The target is a bacterial DNA alkylation repair enzyme, or possibly one domain of it. The site is a mostly helical surface where exposed aromatic side chains lie beside a group of lysines and arginines. The binder is an antibody Fv with a heavy chain (HC) and a light chain (LC), and numbering is sequential along each chain shown. Every structure and binding effect described here is computed, not measured.

Target sequence: MREWAERDDLWLRRSAIISQLRHRERTNTQLLEDVIVPNLGDREFFVRKAIGWALRQYARTNPAWVRDVVTRHTDSMSGLSRREALKHL

Starting design: VH: QVQLVQSGAEVKKPGSSVKVSCKASGGTFRNLIISWVRQAPGQGLEWMGGILPIRDYTNYAQKFQGRVTITADESTSTAYMELSSLRSEDTAVYYCARSDTGDTSLALRVWGKGTTVTVSS VL: QSVLTQPPSVSAAPGQKVTISCSGSSSNIGDHDVSWYQQLPGTAPKLLIYDDNKRPSGIPDRFSGSKSGTSATLGITGLQTGDEADYYCGTEIFGEPLAIVFGGGTKLTVL

Co-folded model of the target and the binder:
């Protein structure tokens, strides 16, 4: 998944970003951040939405970590990704 | 707020095609996601497909794959849905509806009034 | 993936409360936010609820939404005869960008 997060094909990058969508407590947070960070500057709608979506779903398990990630990446995270990530918090 | 104005009712013969237009007004077309939803008489809502004009990206429901073509013309702020090889079962009201790329969901916030397509011999 | 399941009809008296269920799966309701639409007779659908539980401007607070796991619920209190309509849930599908799936619809009768 880390390799896919940096490929030219946006659909591979999106797949990497959402690869742990349903993992809940089994989420590897280092992997989750590692696949998101290379894509934070991406203006593609589907990528920005996927970042927000992955974080929103994990926030159901660990909201504090998600707030921390959004805060640490405030300058690089798109408004869409941030709003989506925090939507239910 | 963007309004969606659809083309008028059509009567078609089996085997022909129909092309329904959906003109967005009062906003910025390129930021919209336009969805096409149909409703046969007495039936529920059925998503046919959608388009994201800024990416020229389309996706279609499997049921309509190969018969439906959705396009957009940014210069006229108009989306189109063309359904080919019409059958009597295609008699329905065809809606366009939209969500916005700035929204956090694909909720269909604005709907056209619908275009009635009647397929009869 | 699976169709969203709604009861075909519900009814209640004016002033009463009703709920409408929408059952799905992990790949739709579980992964995505739920919307609800009202369709009054002879009209286009109208958005009632988005993001599981939020109301657009102009929708009164007697309409509410909630979600638990793979099921969503629309609640309507203080029923009025003008609430007689068909109600649809809708959501996205995992792996199908832009795709929307609707429930089969629920006819609300106010008697």
């Amino acid at each position: 998944m880390r390799e896919w997060a940096e490929r030219d094909d946006l659909w591979l990058r999106r797949s990497a970003i959402i690869s742990q969508l349903r993992h809940r407590e089994r989420t590897n947070t280092q992997l989750l951040e590692d696949v998101i960070v290379p894509n934070l500057g991406d203006r593609e709608f589907f990528v920005r939405k996927a970042i927000g979506w992955a974080l929103r779903q994990y926030a159901r398990t660990n909201p504090a970590w998600v707030r921390d990630v959004v805060t640490r990446h405030t300058d690089s995270m798109s408004g869409l990704s941030r709003r989506e990530a925090l939507k239910h918090l | 707020q963007v309004q969606l104005v659809q083309s008028g009712a059509e009567v078609k013969k089996p085997g022909s095609s129909v092309k329904v237009s959906c003109k967005a007004s009062g906003g910025t077309f390129r930021n919209l996601i336009i969805s096409w939803v149909r409703q046969a008489p007495g039936q529920g809502l059925e998503w046919m497909g959608g388009i994201l004009p800024i990416r020229d990206y389309t996706n279609y429901a499997q049921k309509f794959q190969g018969r439906v073509t959705i396009t957009a013309d940014e210069s006229t702020s108009t989306a189109y849905m063309e359904l080919s090889s019409l059958r009597s079962e295609d008699t329905a009201v065809y809606y366009c509806a939209r969500s916005d790329t700035g929204d956090t969901s694909l909720a269909l916030r604005v709907w056209g009034k619908g275009t009635t397509v009647t397929v009869s011999s | 993936q699976s169709v969203l399941t709604q009861p075909p009809s519900v009814s209640a008296a004016p002033g009463q409360k009703v709920t409408i269920s929408c059952s799905g799966s992990s790949s739709n309701i579980g992964d995505h936010d739920v919307s609800w639409y009202q369709q009054l007779p002879g009209t286009a659908p109208k958005l009632l609820i988005y993001d599981d539980n939020k109301r657009p401007s102009g929708i009164p607070d007697r309409f509410s939404g909630s979600k638990s796991g793979t099921s969503a619920t629309l609640g309507i209190t203080g029923l009025q005869t003008g609430d007689e309509a068909d109600y649809y849930c809708g959501t996205e599908i995992f792996g199908e960008p832009l795709a929307i799936v609707f429930g089969g619809g629920t006819k609300l009768t106010v008697l």

In the starting model, CDR-H1, CDR-H2 and CDR-L3 together cover the target's Trp11, Phe45 and Phe46. CDR-L1 lies across Trp53, and CDR-H3 reaches toward Lys49, Arg83 and Lys87. Residues marked HC or LC belong to the binder, and unmarked ones to the target. The starting design is the first running best.

Trial 1. Should the binder carry HC D103T and HC S105P, its predicted affinity falls sharply. Both original CDR-H3 residues only graze the target, HC Asp103 at Leu80 and HC Ser105 at Lys49 and Lys87. The variant has no reliable docked model, so there are no new contacts to compare. Proline restricts the backbone and may distort the loop, but the two edits cannot be separated.

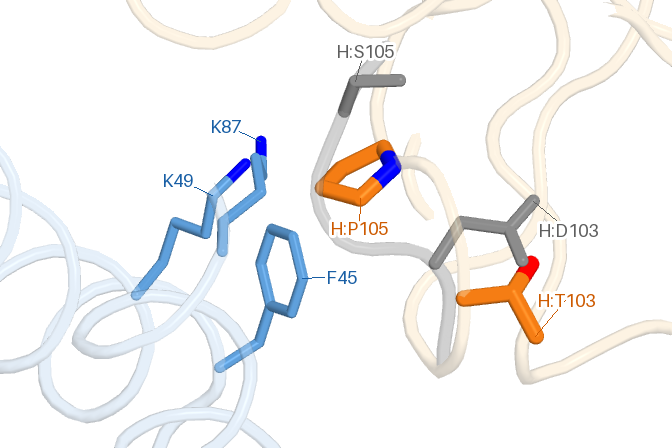
HC S105P and HC D103T are laid onto the earlier pose near Phe45, Lys49 and Lys87, with old side chains gray, new ones orange and target residues blue. The close-ups each come from a single predicted structure, whose polar contacts are dashed; some don't hold up in repeat predictions, and the text doesn't count them.

Trial 2. Incorporating HC R55N and HC D103F is expected to leave affinity about the same. In CDR-H2, HC Arg55 forms a salt bridge with Glu44, whereas asparagine hydrogen-bonds to it and packs against Phe46. HC Phe103 only brushes Phe45 and Leu80, but neighbouring HC Thr104 shifts its contacts from Arg83 and Lys87 toward Leu80 and Glu84. LC Glu92 also gains a salt bridge to Lys49. Gains and losses may cancel, and neither edit is kept.

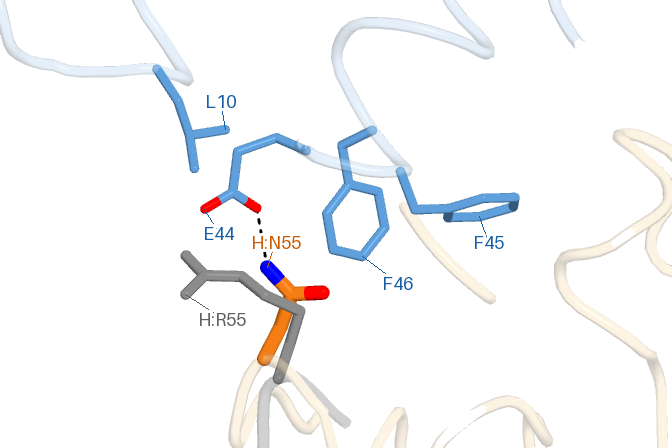
HC R55N is shown with Glu44, Phe45 and Phe46.

Trial 3. LC D31F with LC F94V, compared with the running best, is predicted to enhance affinity. In CDR-L1, LC Asp31 touches Leu21 and Trp53 and forms a salt bridge with Arg22. Phenylalanine gives up that bridge and packs against Leu21, Arg22 and Gln57, keeping the backbone hydrogen bonds to Trp53 and Arg56. In CDR-L3, LC Phe94 contacts Ile18, Leu21 and Trp53, while valine reaches only Trp53. A ring plausibly suits leucine and the hydrocarbon stem of arginine, and the smaller valine may make room for it. Both edits are carried forward.

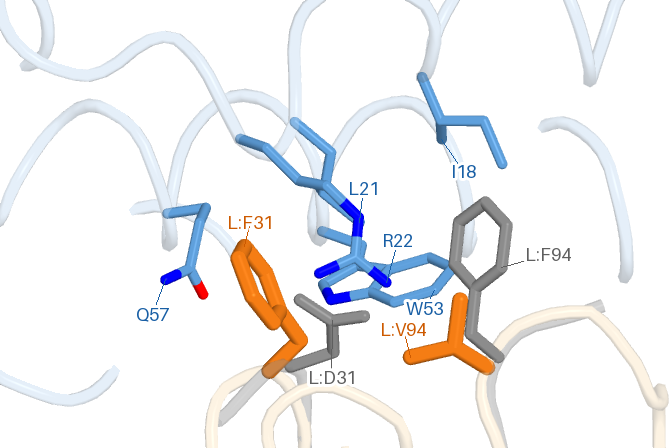
LC D31F and LC F94V are shown with Ile18, Leu21, Arg22, Trp53 and Gln57.

Trial 4. The computed change in binding for HC G102E with LC A99Y is an increase. HC Gly102 in CDR-H3 offers only a backbone hydrogen bond to Arg83. Glutamate keeps it and adds salt bridges to Arg48 and Arg83, placing a negative charge by two positive ones. LC position 99 in CDR-L3 has no lasting contact as either residue. The glutamate is the likelier contributor, although an indirect effect of the tyrosine remains possible. Both join the running best.

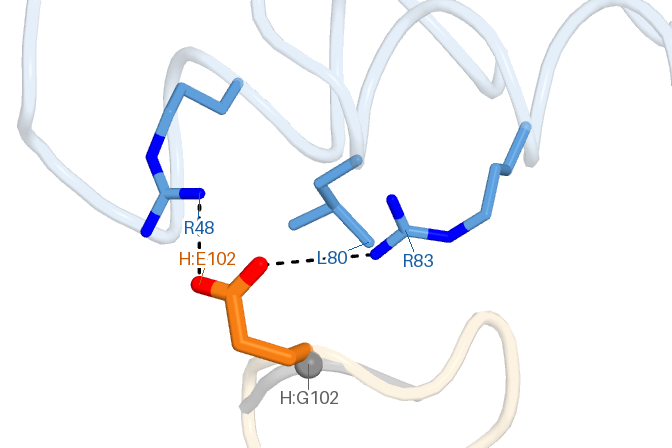
HC G102E is shown with Arg48, Leu80 and Arg83.

Trial 5. With HC T101A and HC D103N, the modelled interaction with the target is disfavoured. HC position 101 in CDR-H3 packs against Phe45 before and after, though alanine offers less surface. Asparagine at HC 103 still skims Leu80 but loses the aspartate's faint contact with Lys49. Thinner packing or the loss of a negative charge near lysine could be responsible. The pair is dropped.

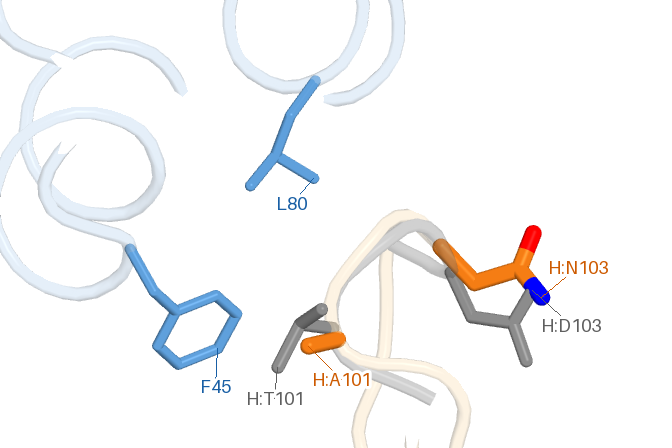
HC T101A and HC D103N are shown with Phe45 and Leu80.

Trial 6. Should the binder carry HC T104P and LC S26R, its affinity is predicted to drop steeply. HC Thr104 makes backbone hydrogen bonds to Lys49 and Lys87 and rests against Arg83, Glu84 and Lys87. Proline keeps the Lys49 bond and packs on Leu80 and Glu84, but lets go of Arg83 and Lys87. In CDR-L1, LC Ser26 has a backbone hydrogen bond to Arg22, while arginine makes no stable contact, perhaps because the like charges repel. LC Glu92 gains a bridge to Lys49, but this does not compensate, and both edits are discarded.

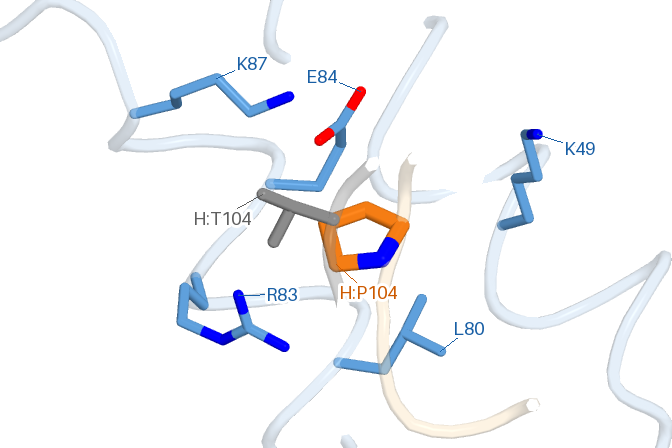
HC T104P is shown with Lys49, Leu80, Arg83, Glu84 and Lys87.

Trial 7. Incorporating LC F31Y and LC H32Y is expected to reduce affinity. LC Tyr31 keeps the phenylalanine's packing, adds packing on Trp53 and hydrogen-bonds to Arg22. However, its backbone bond to Trp53 disappears, as does the bond from LC Ser26 to Arg22. LC position 32 lies against Trp53 as either residue. The bulkier rings may nudge CDR-L1 out of place, so a new hydrogen bond need not mean a net gain. The running best stands.

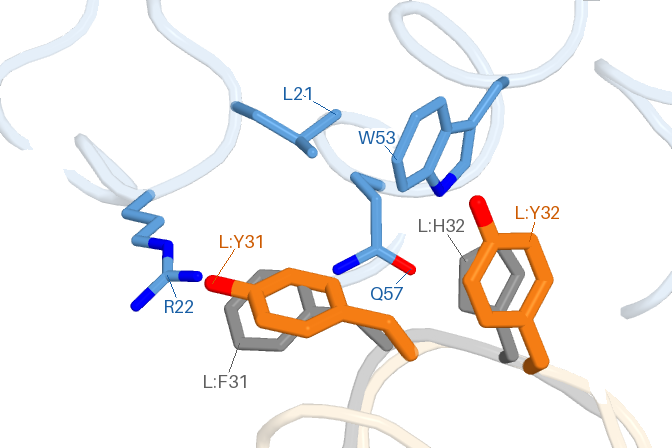
LC F31Y and LC H32Y are shown with Leu21, Arg22, Trp53 and Gln57.

Trial 8. HC Y57V with LC L98M, compared with the running best, is predicted to weaken binding greatly. HC position 57 in CDR-H2 still touches Trp11 and Phe46, and LC position 98 in CDR-L3 still touches Phe46. The unchanged partners do not explain the loss. One inference is that fit matters here, since valine cannot match the broad face of tyrosine and methionine is more flexible than leucine. Neither edit is kept.

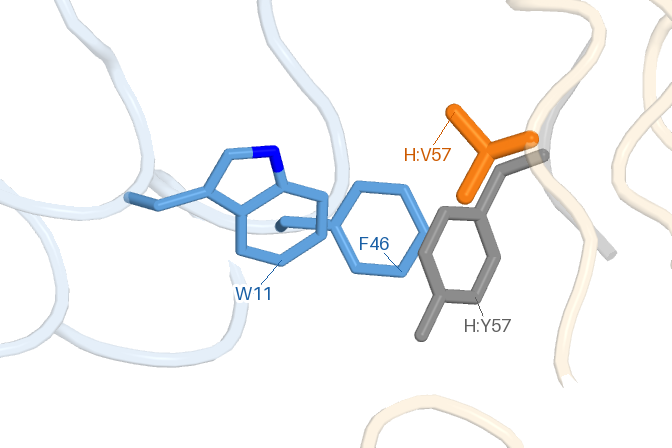
HC Y57V is shown with Trp11 and Phe46.

Trial 9. The computed change in binding for HC P53I with LC H32F is a decrease. HC position 53 in CDR-H2 makes no persistent contact either way, and LC Phe32 packs on Trp53 as histidine does. Nearby, LC Phe31 trades packing on Arg22 for Trp53, and LC Asp33 gains packing on Lys87. The backbone bonds from LC Ser26 to Arg22 and from HC Thr104 to Lys87 are lost. As in trial 7, a larger ring at LC 32 may unsettle CDR-L1. The pair is set aside.

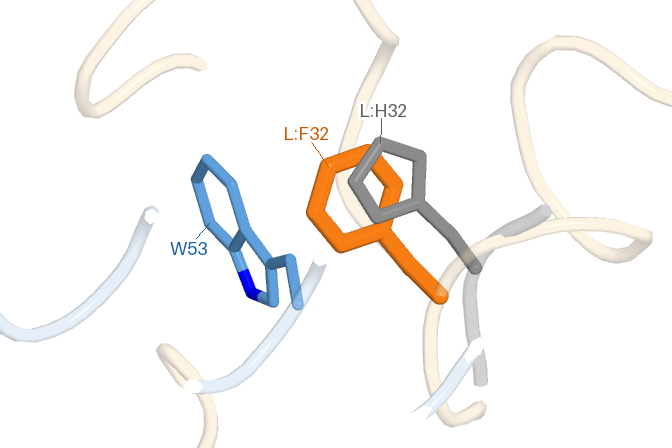
LC H32F is shown with Trp53.

Trial 10. With HC P53I and HC D103Y, the modelled interaction is favoured. HC Ile53 again stays clear of the target, and HC Tyr103 only brushes Phe45 and Leu80, where aspartate brushes Lys49 and Leu80. The larger change is at HC Thr104. It gains packing on Lys49 and Leu80 and a hydrogen bond to Glu84, while giving up Arg83 and its backbone bond to Lys87. Tyrosine may help by reseating the loop, although a similar shift in trial 2 brings no net gain. Both edits are carried forward, and the return of HC P53I casts more suspicion on LC H32F in trial 9.

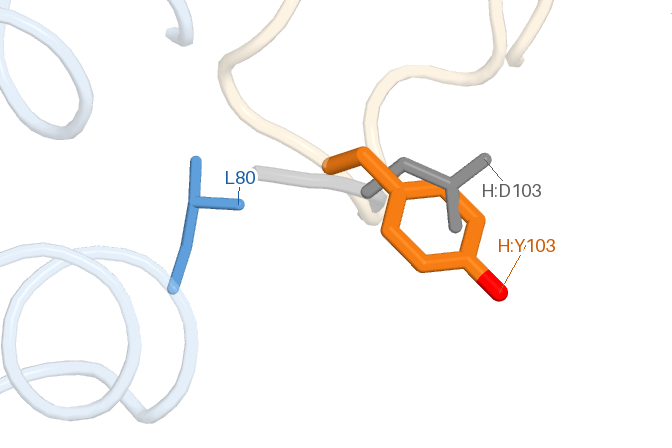
HC D103Y is shown with Leu80.

Trial 11. Should the binder carry HC Y103D and LC G95L, its predicted affinity falls. With aspartate restored, HC Thr104 returns to Arg83 and Lys87 and loses the contacts it has just gained. This supports the idea that HC 103 steers its neighbour. In CDR-L3, LC Leu95 reaches Ile18, where glycine has no regular contact, but replacing a flexible glycine could carry its own cost. Neither edit is adopted.

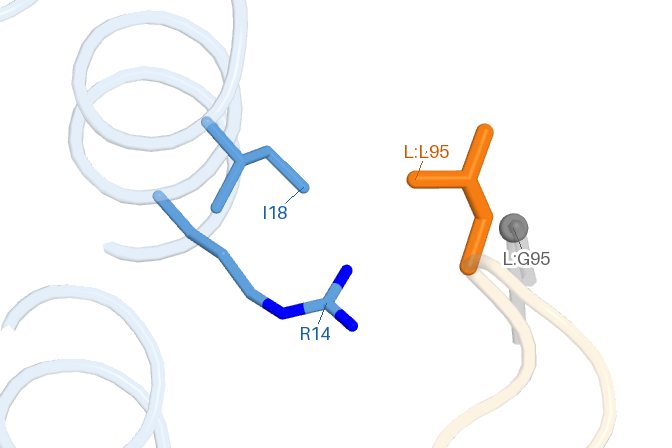
LC G95L is shown with Arg14 and Ile18.

Trial 12. Incorporating HC I54V and HC D56G is expected to make little difference to affinity. Neither CDR-H2 position holds a contact with the target before or after, which probably explains why smaller side chains are tolerated. The running best is unchanged.

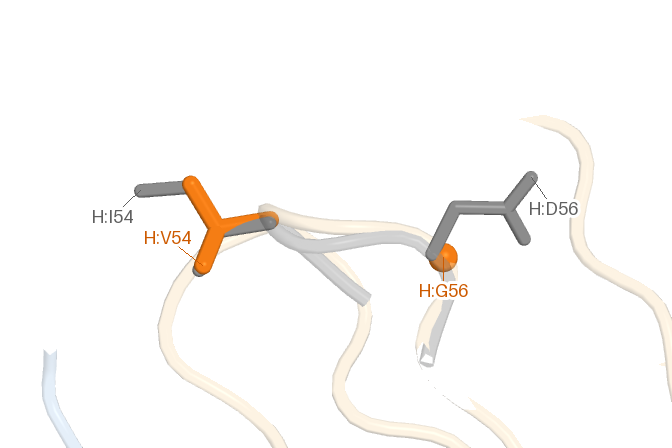
HC I54V and HC D56G are shown, with no target residue close enough to be drawn.

Trial 13. HC I33V with HC R55W, compared with the running best, is predicted to lower affinity markedly. Valine is one carbon smaller than HC Ile33 in CDR-H1 and loses its contact with Phe45. HC Trp55 still lies against Glu44 but cannot form the salt bridge, and unlike the asparagine in trial 2 it supplies no hydrogen bond instead. Either loss could matter, and a new hydrogen bond from LC Ser26 to Arg22 does not offset them. Both edits are dropped.

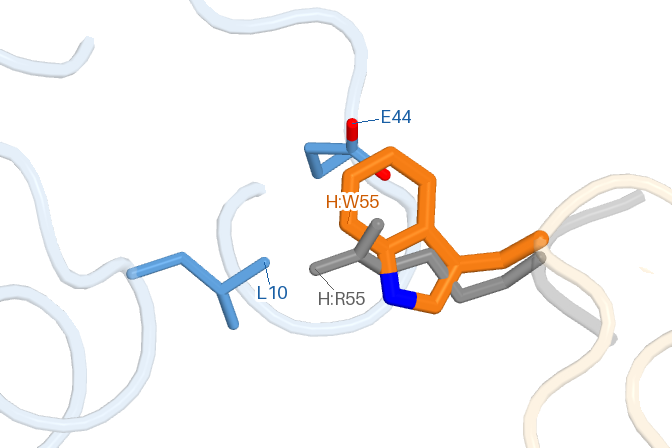
HC R55W is shown with Leu10 and Glu44.

Trial 14. The computed change in binding for LC F31D with LC V94F is a large decrease. This pair reverses trial 3. LC Asp31 regains the Arg22 salt bridge and LC Phe94 regains Ile18 and Leu21, but the packing of LC 31 on Leu21, Arg22 and Gln57 goes, along with the backbone bond of LC Ser26. The ring therefore seems better placed at LC 31 than at LC 94, though the two positions only ever change together. The reversal is not kept.

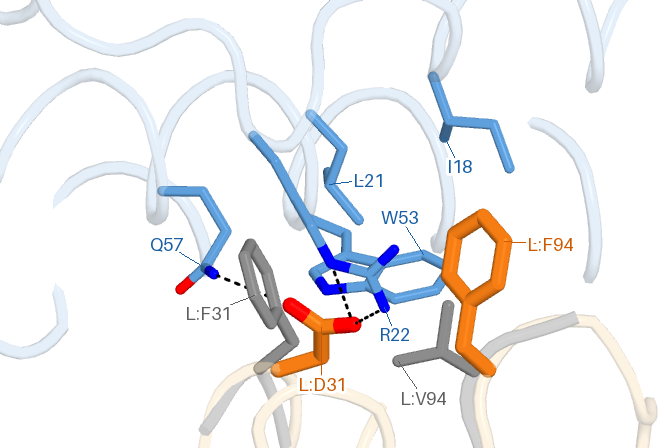
LC F31D and LC V94F are shown with Ile18, Leu21, Arg22, Trp53 and Gln57.

Trial 15. With HC Y57W and HC T101G, the modelled interaction is strongly disfavoured. HC Trp57 contacts Trp11 and Phe46 just as tyrosine does, though its larger ring may fit less well. HC Gly101 replaces the threonine's packing on Phe45 with faint contacts to Phe45 and Leu80, and may loosen CDR-H3. Together with trial 5, this suggests that HC 101 needs some bulk. Both edits are discarded.

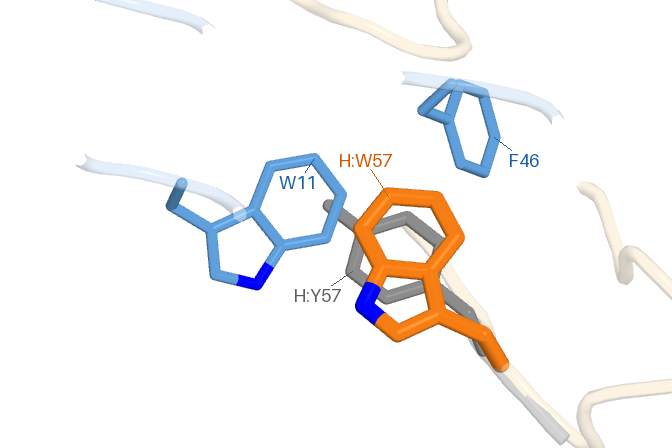
HC Y57W is shown with Trp11 and Phe46.

Trial 16. Should the binder carry HC L106D and LC D33H, its predicted affinity falls sharply. HC Leu106 in CDR-H3 only skims Lys49. LC Asp33 in CDR-L1, despite sitting near the like-charged Glu84, forms salt bridges with Arg56 and Lys87 and a hydrogen bond with His88. The variant cannot be placed reliably on the target. Losing that carboxylate is a plausible cause, but a new charge at HC 106 could also disrupt its loop. Neither edit is kept.

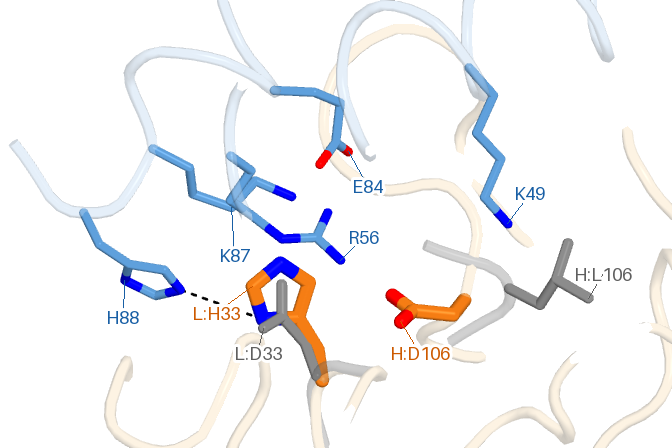
LC D33H and HC L106D are shown with Lys49, Arg56, Glu84, Lys87 and His88.

The overall best is the design from trial 10, carrying HC P53I, G102E and D103Y with LC D31F, F94V and A99Y. It is predicted to bind far better than the start, and its interface is modelled with confidence. In this model HC Glu102 keeps its backbone bond to Arg83, but the salt bridges seen in trial 4 are absent, so their role is uncertain.

Final design: VH: QVQLVQSGAEVKKPGSSVKVSCKASGGTFRNLIISWVRQAPGQGLEWMGGILIIRDYTNYAQKFQGRVTITADESTSTAYMELSSLRSEDTAVYYCARSDTEYTSLALRVWGKGTTVTVSS VL: QSVLTQPPSVSAAPGQKVTISCSGSSSNIGFHDVSWYQQLPGTAPKLLIYDDNKRPSGIPDRFSGSKSGTSATLGITGLQTGDEADYYCGTEIVGEPLYIVFGGGTKLTVL

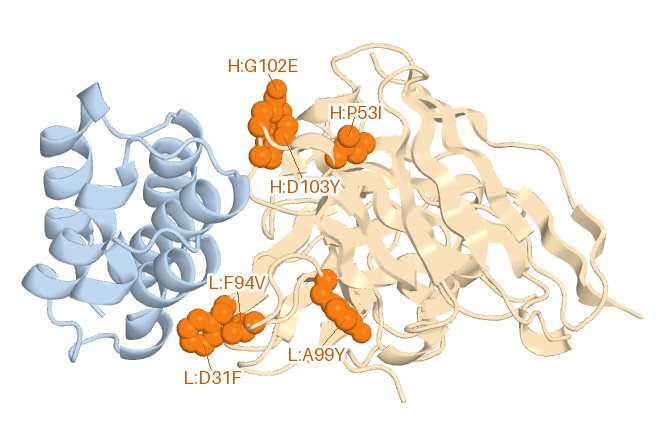
The whole final complex is shown with the target pale blue, the binder pale orange and the side chains that differ from the start as orange spheres.

Bearing in mind that every edit is tested in a pair, the predictions favour close-fitting cover for the target's aromatic patch. HC Ile33, HC Leu52 and HC Thr101 sit on Phe45, while HC Tyr57, LC Pro97 and LC Leu98 share Trp11 and Phe46. Around Leu21, Arg22 and Trp53, they favour phenylalanine at LC 31 with the small valine at LC 94 and histidine at LC 32.

On the charged side, the favoured design sets carboxylates against basic residues, with LC Asp33 at Arg56 and Lys87, LC Asp51 at Lys87 and LC Glu92 at Lys49. Glu44 appears to want a salt bridge or hydrogen bond from HC 55. In CDR-H3, the preferred run is HC Glu102, Tyr103 and Thr104, with the threonine seated against Lys49, Leu80 and Glu84.

The predictions argue against proline at HC 104 or 105, smaller side chains on Phase45's partners HC 33 and HC 101, and resizing HC Tyr57. They also discourage larger rings at LC 32, arginine at LC 26 and removing the negative charge at LC 33.